Mutations in a nanobody directed at a Fusobacterium PepSY-like protein

The target was a beta-lactamase-inhibitor-like PepSY-like domain-containing protein from Fusobacterium.

Target sequence: MKKLLIISLFIISALSFADNNPYDYVEDKLQLKYVELTDGKNKLDIDDIDVGSFNNKIYVNMEVEAFSGDGGWSKFDKASYDKIATQIADDIRKMTNTSDKIEITLVLEREIGKDMLLHEGEY

Starting nanobody, numbered sequentially along the chain: QVQLQESGGGLVQAGGSLRLSCAASGSIRKIDVMGWYRQAPGKQRELVAAINNIGITKYANSVKGRFTISRDNAANTVYLQMNSLKPEDTAVYYCNVLAELLSGEVGDYWGQGTQVTVSS

The predicted pose of the binder on its target:
């Protein structure tokens, strides 16, 4: 888990600087389709979605924003998150014509404090 | 399945305007994202503009302030108003939609493309 998290963040960072990222069109559509996470009561605004691959596996980094703290993640219904993450993975598989499981990382960007990993899963 | 019918391309003088249209038809439950990509000779296909189902847009930096994307959800149609056209806007323009079918399946569909040529 620690190694998988480090690898995922490192890959996402490297892909954020690539001009010829083959997933740019996937990112564009995801960023337009997924503007917020909601469980019906709580909301987290999605600031960015990055997509890349490493060793034939697709990785996604999803960034939400808060002033400080955990942005309200502790109150967010986690089953609702998993449903949204599964929808994102299904969209990617259709756009890329693949059938693989997809690693999705949720990161909180904070105005005060360091970036914080909220969740990581395969979907 | 989804069919995309593009129209509005052509030849225009620099500084002129064109309006592209793309109508989507088929067994569509909803269209999440509609947009326009373009490809000039010897270049990779690039985003021009895209719009989601509630009107949030994204534009390439090279077209901001000159191009406007809009959509008519009732007609499943996306438009691209292209003003102040430049020779570097010359390309084949492709309509693209990310849609959910009545079956529940999601699909990524592309038009055949329409030529836009801007002469100096």
């Amino acid at each position: 888990m620690k190694k998988l998290l480090i690898i995922s963040l490192f890959i996402i960072s490297a892909l954020s600087f690539a001009d010829n990222n083959p997933y740019d069109y996937v990112e564009d559509k995801l960023q337009l389709k997924y503007v917020e996470l909601t469980d019906g009561k709580n909301k987290l605004d999605i600031d960015d979605i990055d997509v890349g691959s490493f060793n034939n596996k697709i990785y996604v980094n999803m960034e939400v924003e808060a002033f400080s703290g955990d942005g309200g993640w502790s109150k967010f219904d986690k089953a609702s998150y998993d449903k949204i993450a599964t929808q994102i993975a299904d969209d990617i598989r259709k756009m890329t014509n693949t059938s693989d499981k997809i690693e999705i990382t949720l990161v909180l960007e904070r105005e005060i404090g360091k970036d914080m990993l909220l969740h990581e899963g395969e979907y | 399945q989804v069919q995309l019918q593009e129209s509005g391309g052509g030849l225009v003088q620099a500084g002129g305007s064109l309006r592209l249209s793309c109508a989507a038809s088929g067994s569509i439950r909803k269209i999440d994202v509609m947009g326009w990509y373009r490809q000039a000779p010897g270049k990779q296909r690039e985003l021009v503009a895209a719009i989601n189902n509630i009107g949030i847009t994204k534009y390439a930096n090279s077209v901001k302030g000159r191009f406007t994307i809009s959509r008519d959800n009732a007609a499943n149609t996306v438009y691209l108003q292209m003003n102040s056209l430049k020779p570097e806007d010359t390309a084949v323009y492709y309509c693209n939609v990310l849609a959910e079918l009545l079956s529940g399946e999601v699909g990524d569909y592309w038009g055949q493309g329409t030529q836009v040529t801007v002469s100096s």

Nothing was measured, and every structure and outcome described here is a computed prediction.

The first variant had leucine in place of the binder's Glu105, and its predicted affinity decreased. Glu105, in CDR3, had rested against target Lys94 and formed a salt bridge with it, whereas the uncharged leucine found no steady partner. Binder Val33 also lost its contact with target Lys29. The starting design remained the parent sequence, the best so far and the basis of the next variant.

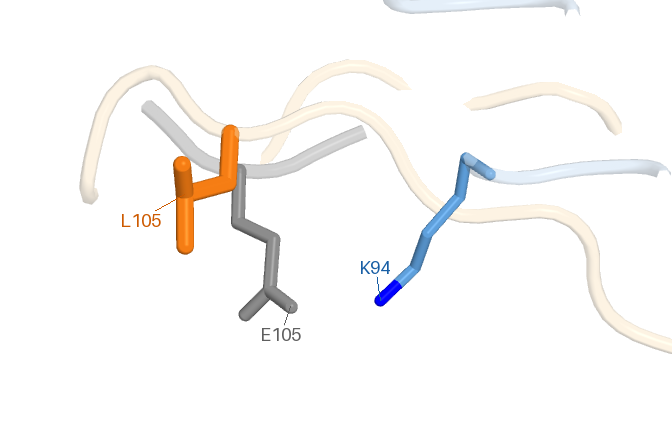
Leucine (orange) in place of binder Glu105 (gray), with target Lys94 (blue). Only one of the repeated predictions is pictured each time, with dashes for its possible hydrogen bonds; the discussion ignores those that don't recur across predictions.

The predicted effect of methionine in place of Ile56, valine in place of Thr57 and glutamine in place of Glu100 was stronger binding. In CDR2, Ile56 had only grazed target Leu32 and Val35, while the longer, more flexible methionine settled against Val35. Position 57 still just brushed Leu32, position 100 still had no steady contact, and binder Lys58 gained packing against target Gln31. Better nonpolar contact may have helped, but no single mutation could be credited. All three entered the parent sequence.

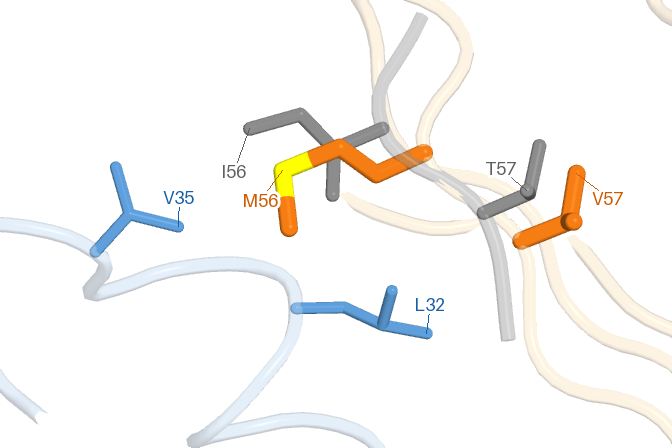
Methionine in place of Ile56 and valine in place of Thr57, with target Leu32 and Val35.

Carrying tryptophan in place of Val33, isoleucine in place of Met56 and leucine in place of Glu105, the binder was predicted to bind far worse than the parent sequence. It could not be placed reliably on the target, so its new contacts were unknown. Val33, in CDR1, had fitted against target Leu32 and Lys33, where a large indole ring may have lacked room. However, the variant also removed the methionine that met target Val35 and repeated an unfavorable mutation at Glu105, by then only lightly touching target Lys94.

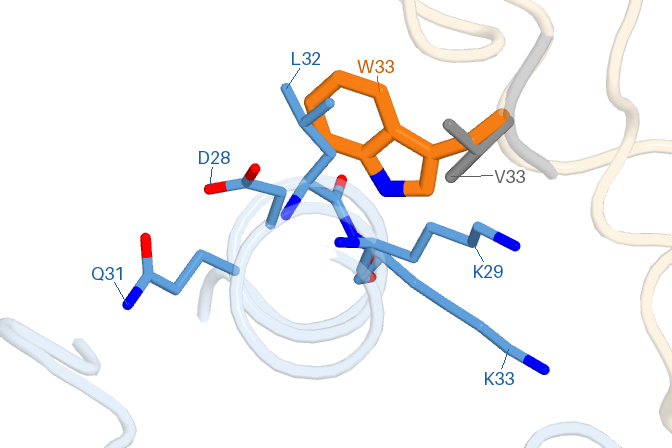
Tryptophan in place of Val33, laid onto the parent's pose, with target Asp28, Lys29, Gln31, Leu32 and Lys33.

With leucine in place of Val106, affinity was expected to fall. The valine had skimmed target Lys33, Asp91 and Lys94, and the leucine reached Gln87 and Asp90 as well without seating firmly against any of them. Meanwhile, binder Tyr37 lost its packing with target Tyr25. Extra glancing contacts on a polar surface apparently did not make up for that loss, and valine was retained.

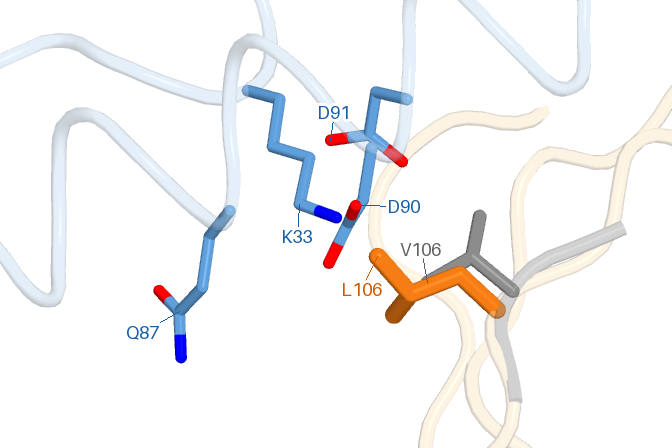
Leucine in place of Val106, with target Lys33, Gln87, Asp90 and Asp91.

The predicted effect of glutamine in place of Asp32, phenylalanine in place of Lys58 and aspartate in place of Asn96 was much weaker binding. No dependable bound arrangement emerged. In the parent sequence, Asp32 had formed a salt bridge with target Lys33, and Asn96 a hydrogen bond with target Lys29. Lys58 had lain along target Asp28, Gln31 and Leu32, pairing its charge with the first and hydrogen bonding to the second. Disturbing so many polar partnerships together probably explained the result, and none of the mutations was kept.

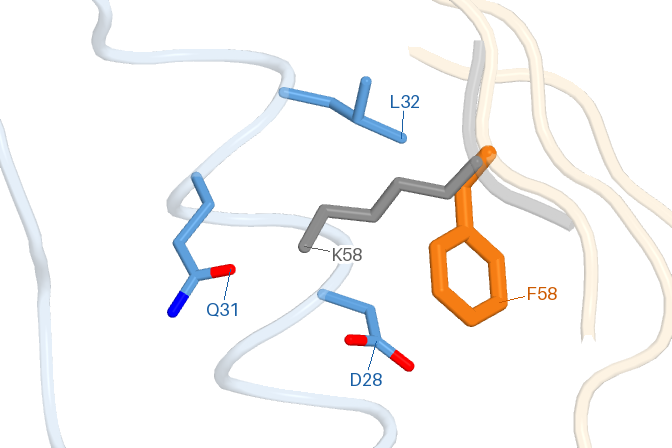
Phenylalanine in place of Lys58, laid onto the parent's pose, with target Asp28, Gln31 and Leu32.

A variant with proline in place of both Val33 and Ala50, and valine in place of Glu105, bound far worse than the parent sequence in the prediction. Its position on the target was uncertain. Val33 had pressed against target Leu32 and Lys33, while Ala50 and Glu105 had made only marginal contact with target Leu32 and Lys94, respectively. Proline restricts the backbone and lacks an amide hydrogen, so the prolines may have distorted the strands beneath the binding surface, although neither was tested alone.

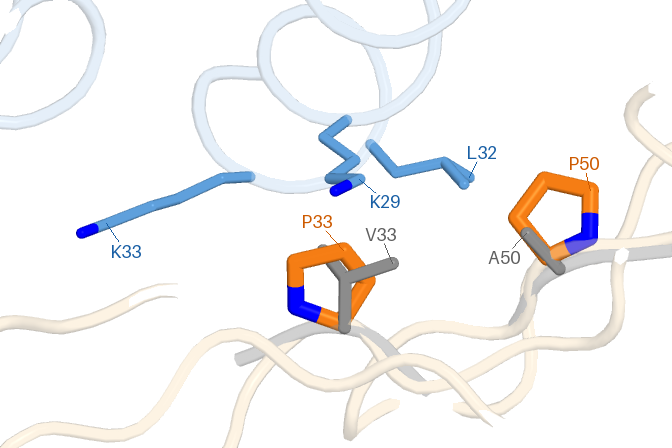
Prolines in place of Val33 and Ala50, laid onto the parent's pose, with target Lys29, Leu32 and Lys33.

With leucine in place of Ala99, computed affinity increased. Neither side chain touched the target steadily, but Val106, farther along the binder's CDR3, now packed against target Asp91 and Lys94. The larger residue may have acted indirectly, supporting a loop conformation that brought Val106 closer to the target. Leu99 was carried forward in the parent sequence.

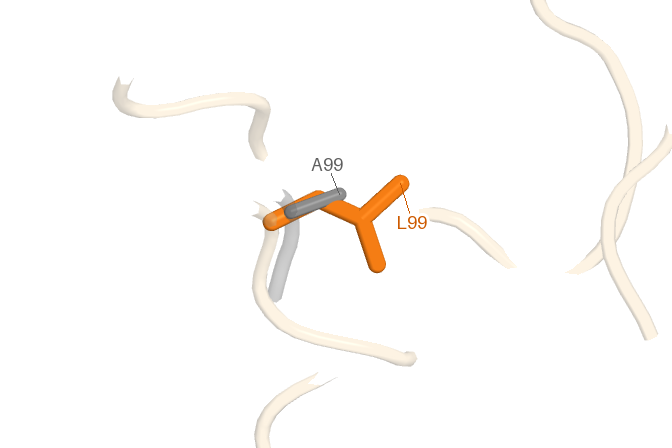
Leucine in place of Ala99, with no target residue near enough to be drawn.

The modelled effect of serine in place of Asp32 was weaker binding. Serine still lay against target Lys33, but its neutral hydroxyl could not reproduce the salt bridge. Since no other contact changed, the missing charge was the simplest explanation, and aspartate stayed.

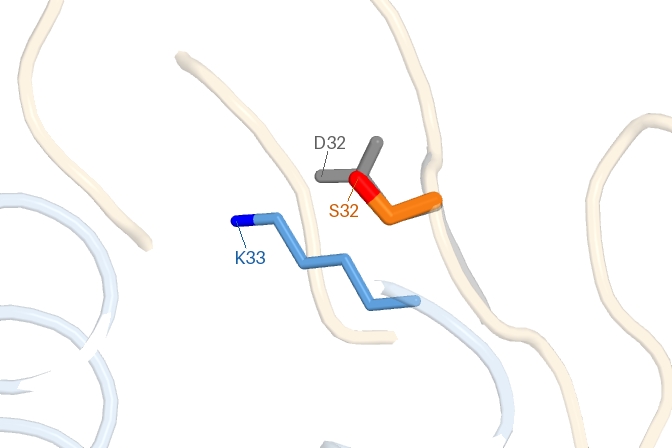
Serine in place of Asp32, with target Lys33.

Carrying serine in place of Asn52, the binder was predicted to bind much like the parent sequence. Asparagine had both packed against target Leu32 and hydrogen bonded to its backbone, and serine kept only the packing. Binder Val33 also lost its contact with target Lys33, as did binder Val106 with target Asp91. The contacts did not explain why these losses cost so little, but the hydrogen bond appeared dispensable. The mutation was not adopted.

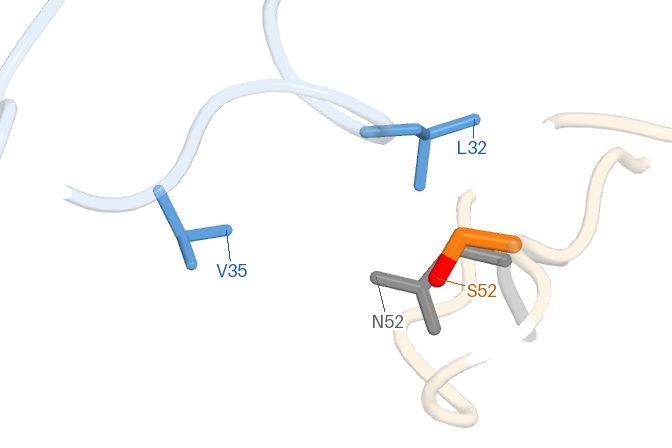
Serine in place of Asn52, with target Leu32 and Val35.

With phenylalanine in place of Asp32, predicted affinity dropped sharply. The ring lay against target Lys33, but the salt bridge was gone. Contacts in CDR3 shifted too, as binder Val106 left target Asp91 and Lys94 while binder Glu105 regained its packing and salt bridge with Lys94. That recovered ion pair evidently did not compensate, and the parent sequence stood.

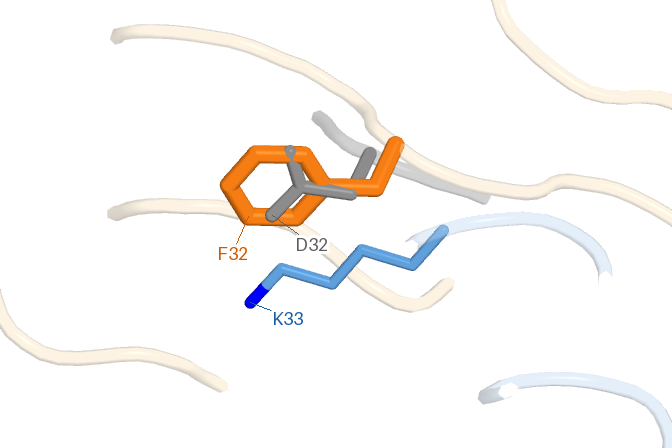
Phenylalanine in place of Asp32, with target Lys33.

The expected effect of tyrosine in place of Asp32 was much weaker binding. Tyrosine likewise touched target Lys33 without pairing with its charge, and binder Val106 lost its packing against target Lys94. Both aromatic residues had fared worse than serine, which suggested that bulk at this position added a penalty to that of losing the charge.

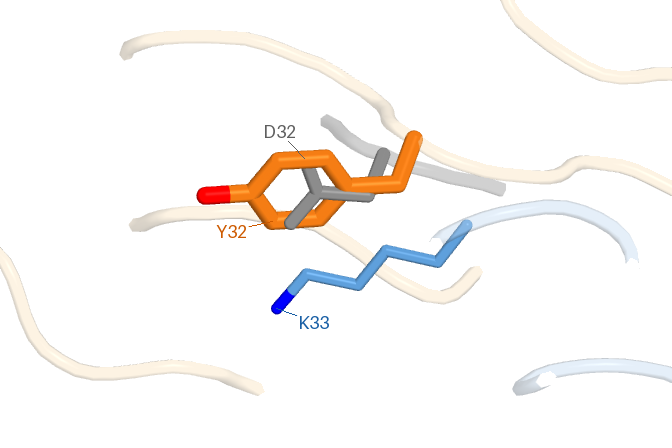
Tyrosine in place of Asp32, with target Lys33.

Bearing phenylalanine in place of Asn52, the binder was modelled as binding far worse than the parent sequence. The prediction gave no trustworthy complex from which to read new contacts. Serine had given up the hydrogen bond to the backbone of target Leu32 at no evident cost, so the likelier cause was a ring too large for a site so close to the target's main chain.

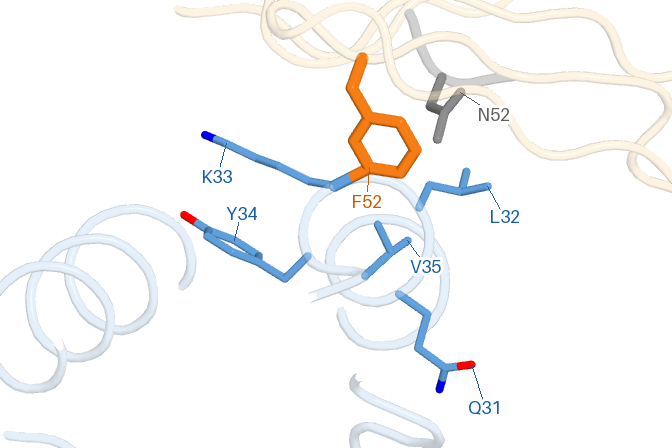
Phenylalanine in place of Asn52, laid onto the parent's pose, with target residues Gln31 through Val35.

With serine in place of Asn96, affinity was predicted to rise. The shorter side chain preserved the hydrogen bond to target Lys29. In the binder's framework, Tyr37 gained a hydrogen bond to target Asp28 and Trp110 recovered its original packing against target Tyr25, although Lys58 in CDR2 ceased to pack against target Leu32. A smaller partner for Lys29 may have let the framework sit more snugly against the target helix. Ser96 became part of the parent sequence.

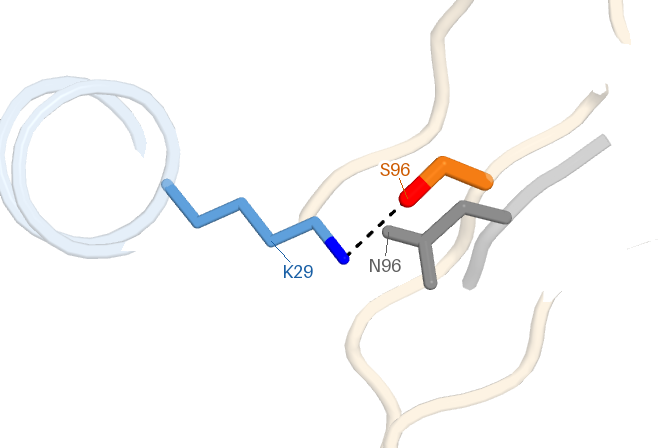
Serine in place of Asn96, with target Lys29.

The computed effect of valine in place of Asp32 was weaker binding. Valine maintained contact with target Lys33 but offered no salt bridge, and the neighboring binder residue Val33 lost its own contact with that lysine. Because valine is close to aspartate in size, the result again pointed to charge, and Asp32 was kept.

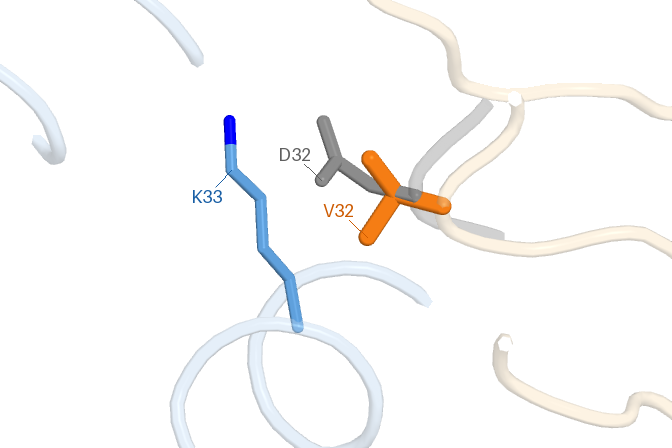
Valine in place of Asp32, with target Lys33.

Carrying valine in place of Ile51, the binder was expected to bind about as well as the parent sequence. Both residues made only a glancing contact with target Leu32, and nothing else at the interface changed. The extra carbon of isoleucine seemed to matter little for recognition, and the parent sequence was left as it was.

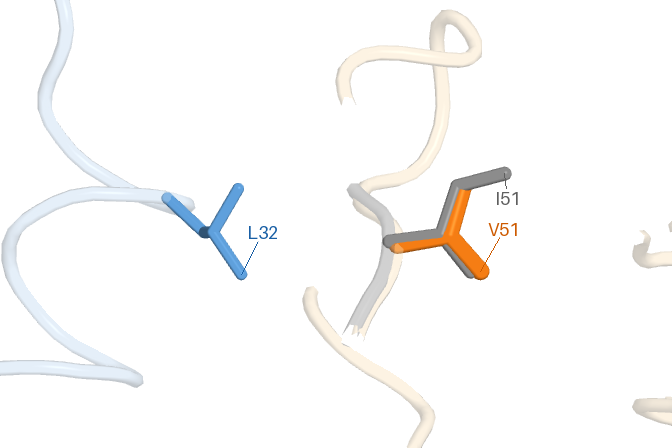
Valine in place of Ile51, with target Leu32.

With glutamate in place of both Val33 and Val106, and isoleucine in place of Ala50, predicted affinity fell steeply. The variant had no well-defined position on the target. Val33 had nestled among target Lys29, Leu32 and Lys33, probably against their hydrocarbon portions, where burying a carboxylate could be costly despite the nearby positive charges. Val106 had rested on target Asp91 and Lys94, and Asp91 could have repelled a glutamate. Isoleucine may also have crowded target Leu32, which Ala50 had only brushed. These possibilities could not be separated.

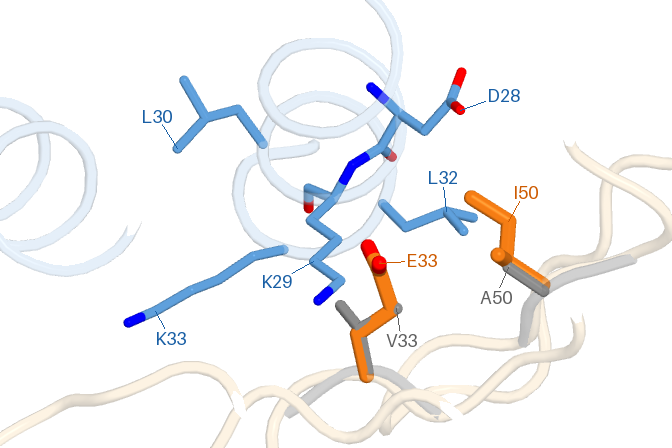
Glutamate in place of Val33 and isoleucine in place of Ala50, laid onto the parent's pose, with target Asp28, Lys29, Leu30, Leu32 and Lys33.

The expected effect of glycine in place of both Ile51 and Asp108, with arginine in place of Val97, was far weaker binding. No reliable complex was obtained. Asp108 had formed a salt bridge with target Lys29 and lain against target Met95, contacts that glycine had no side chain to reproduce. Val97 and Ile51 had scarcely touched target Lys29 and Leu32, respectively, so their replacement may instead have unsettled the nanobody's fold. The share of each mutation remained unknown, and the variant was set aside.

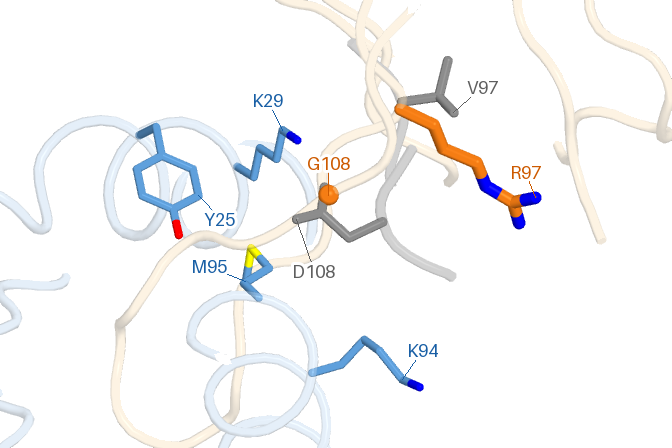
Glycine in place of Asp108 and arginine in place of Val97, laid onto the parent's pose, with target Tyr25, Lys29, Lys94 and Met95.

The best design overall differed from the start by Met56, Val57, Ser96, Leu99 and Gln100. It was predicted to bind far better than the starting nanobody, and its interface was modelled with confidence.

Final sequence: QVQLQESGGGLVQAGGSLRLSCAASGSIRKIDVMGWYRQAPGKQRELVAAINNIGMVKYANSVKGRFTISRDNAANTVYLQMNSLKPEDTAVYYCSVLLQLLSGEVGDYWGQGTQVTVSS

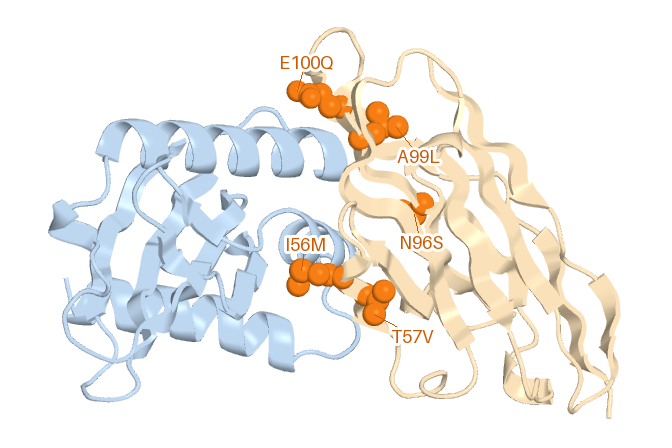
The final complex, with the target pale blue, the binder pale orange and the side chains that differ from the start as orange spheres.

The predictions favored a binder that matched the charges along the target's helical surface. The clearest case was a small acidic residue at binder position 32, opposite target Lys33. In the best design, binder Asp108 and Ser96 also engaged target Lys29, and binder Lys58 engaged target Asp28 and Gln31. Serine was preferred to asparagine at position 96, whereas the evidence for Lys58 and Asp108 came only from their contacts and from combined mutations.

Around these polar pairs, the predictions favored close nonpolar packing. Binder Val33 fitted among target Lys29, Leu32 and Lys33, binder Met56 met target Val35, and binder Leu98 lay on target Lys29 and Met95. The framework aromatics Tyr37 and Trp110 covered target Tyr25, while binder Val106, apparently helped by Leu99, rested on target Asp91 and Lys94. Position 52 accepted either asparagine or serine, both small and polar. The changes predicted to be worth avoiding were loss of the charge at position 32, aromatic rings at 32 or 52, leucine at 105 or 106, and combinations that put a bulky, charged or proline residue at 33 or removed Lys58 or Asp108.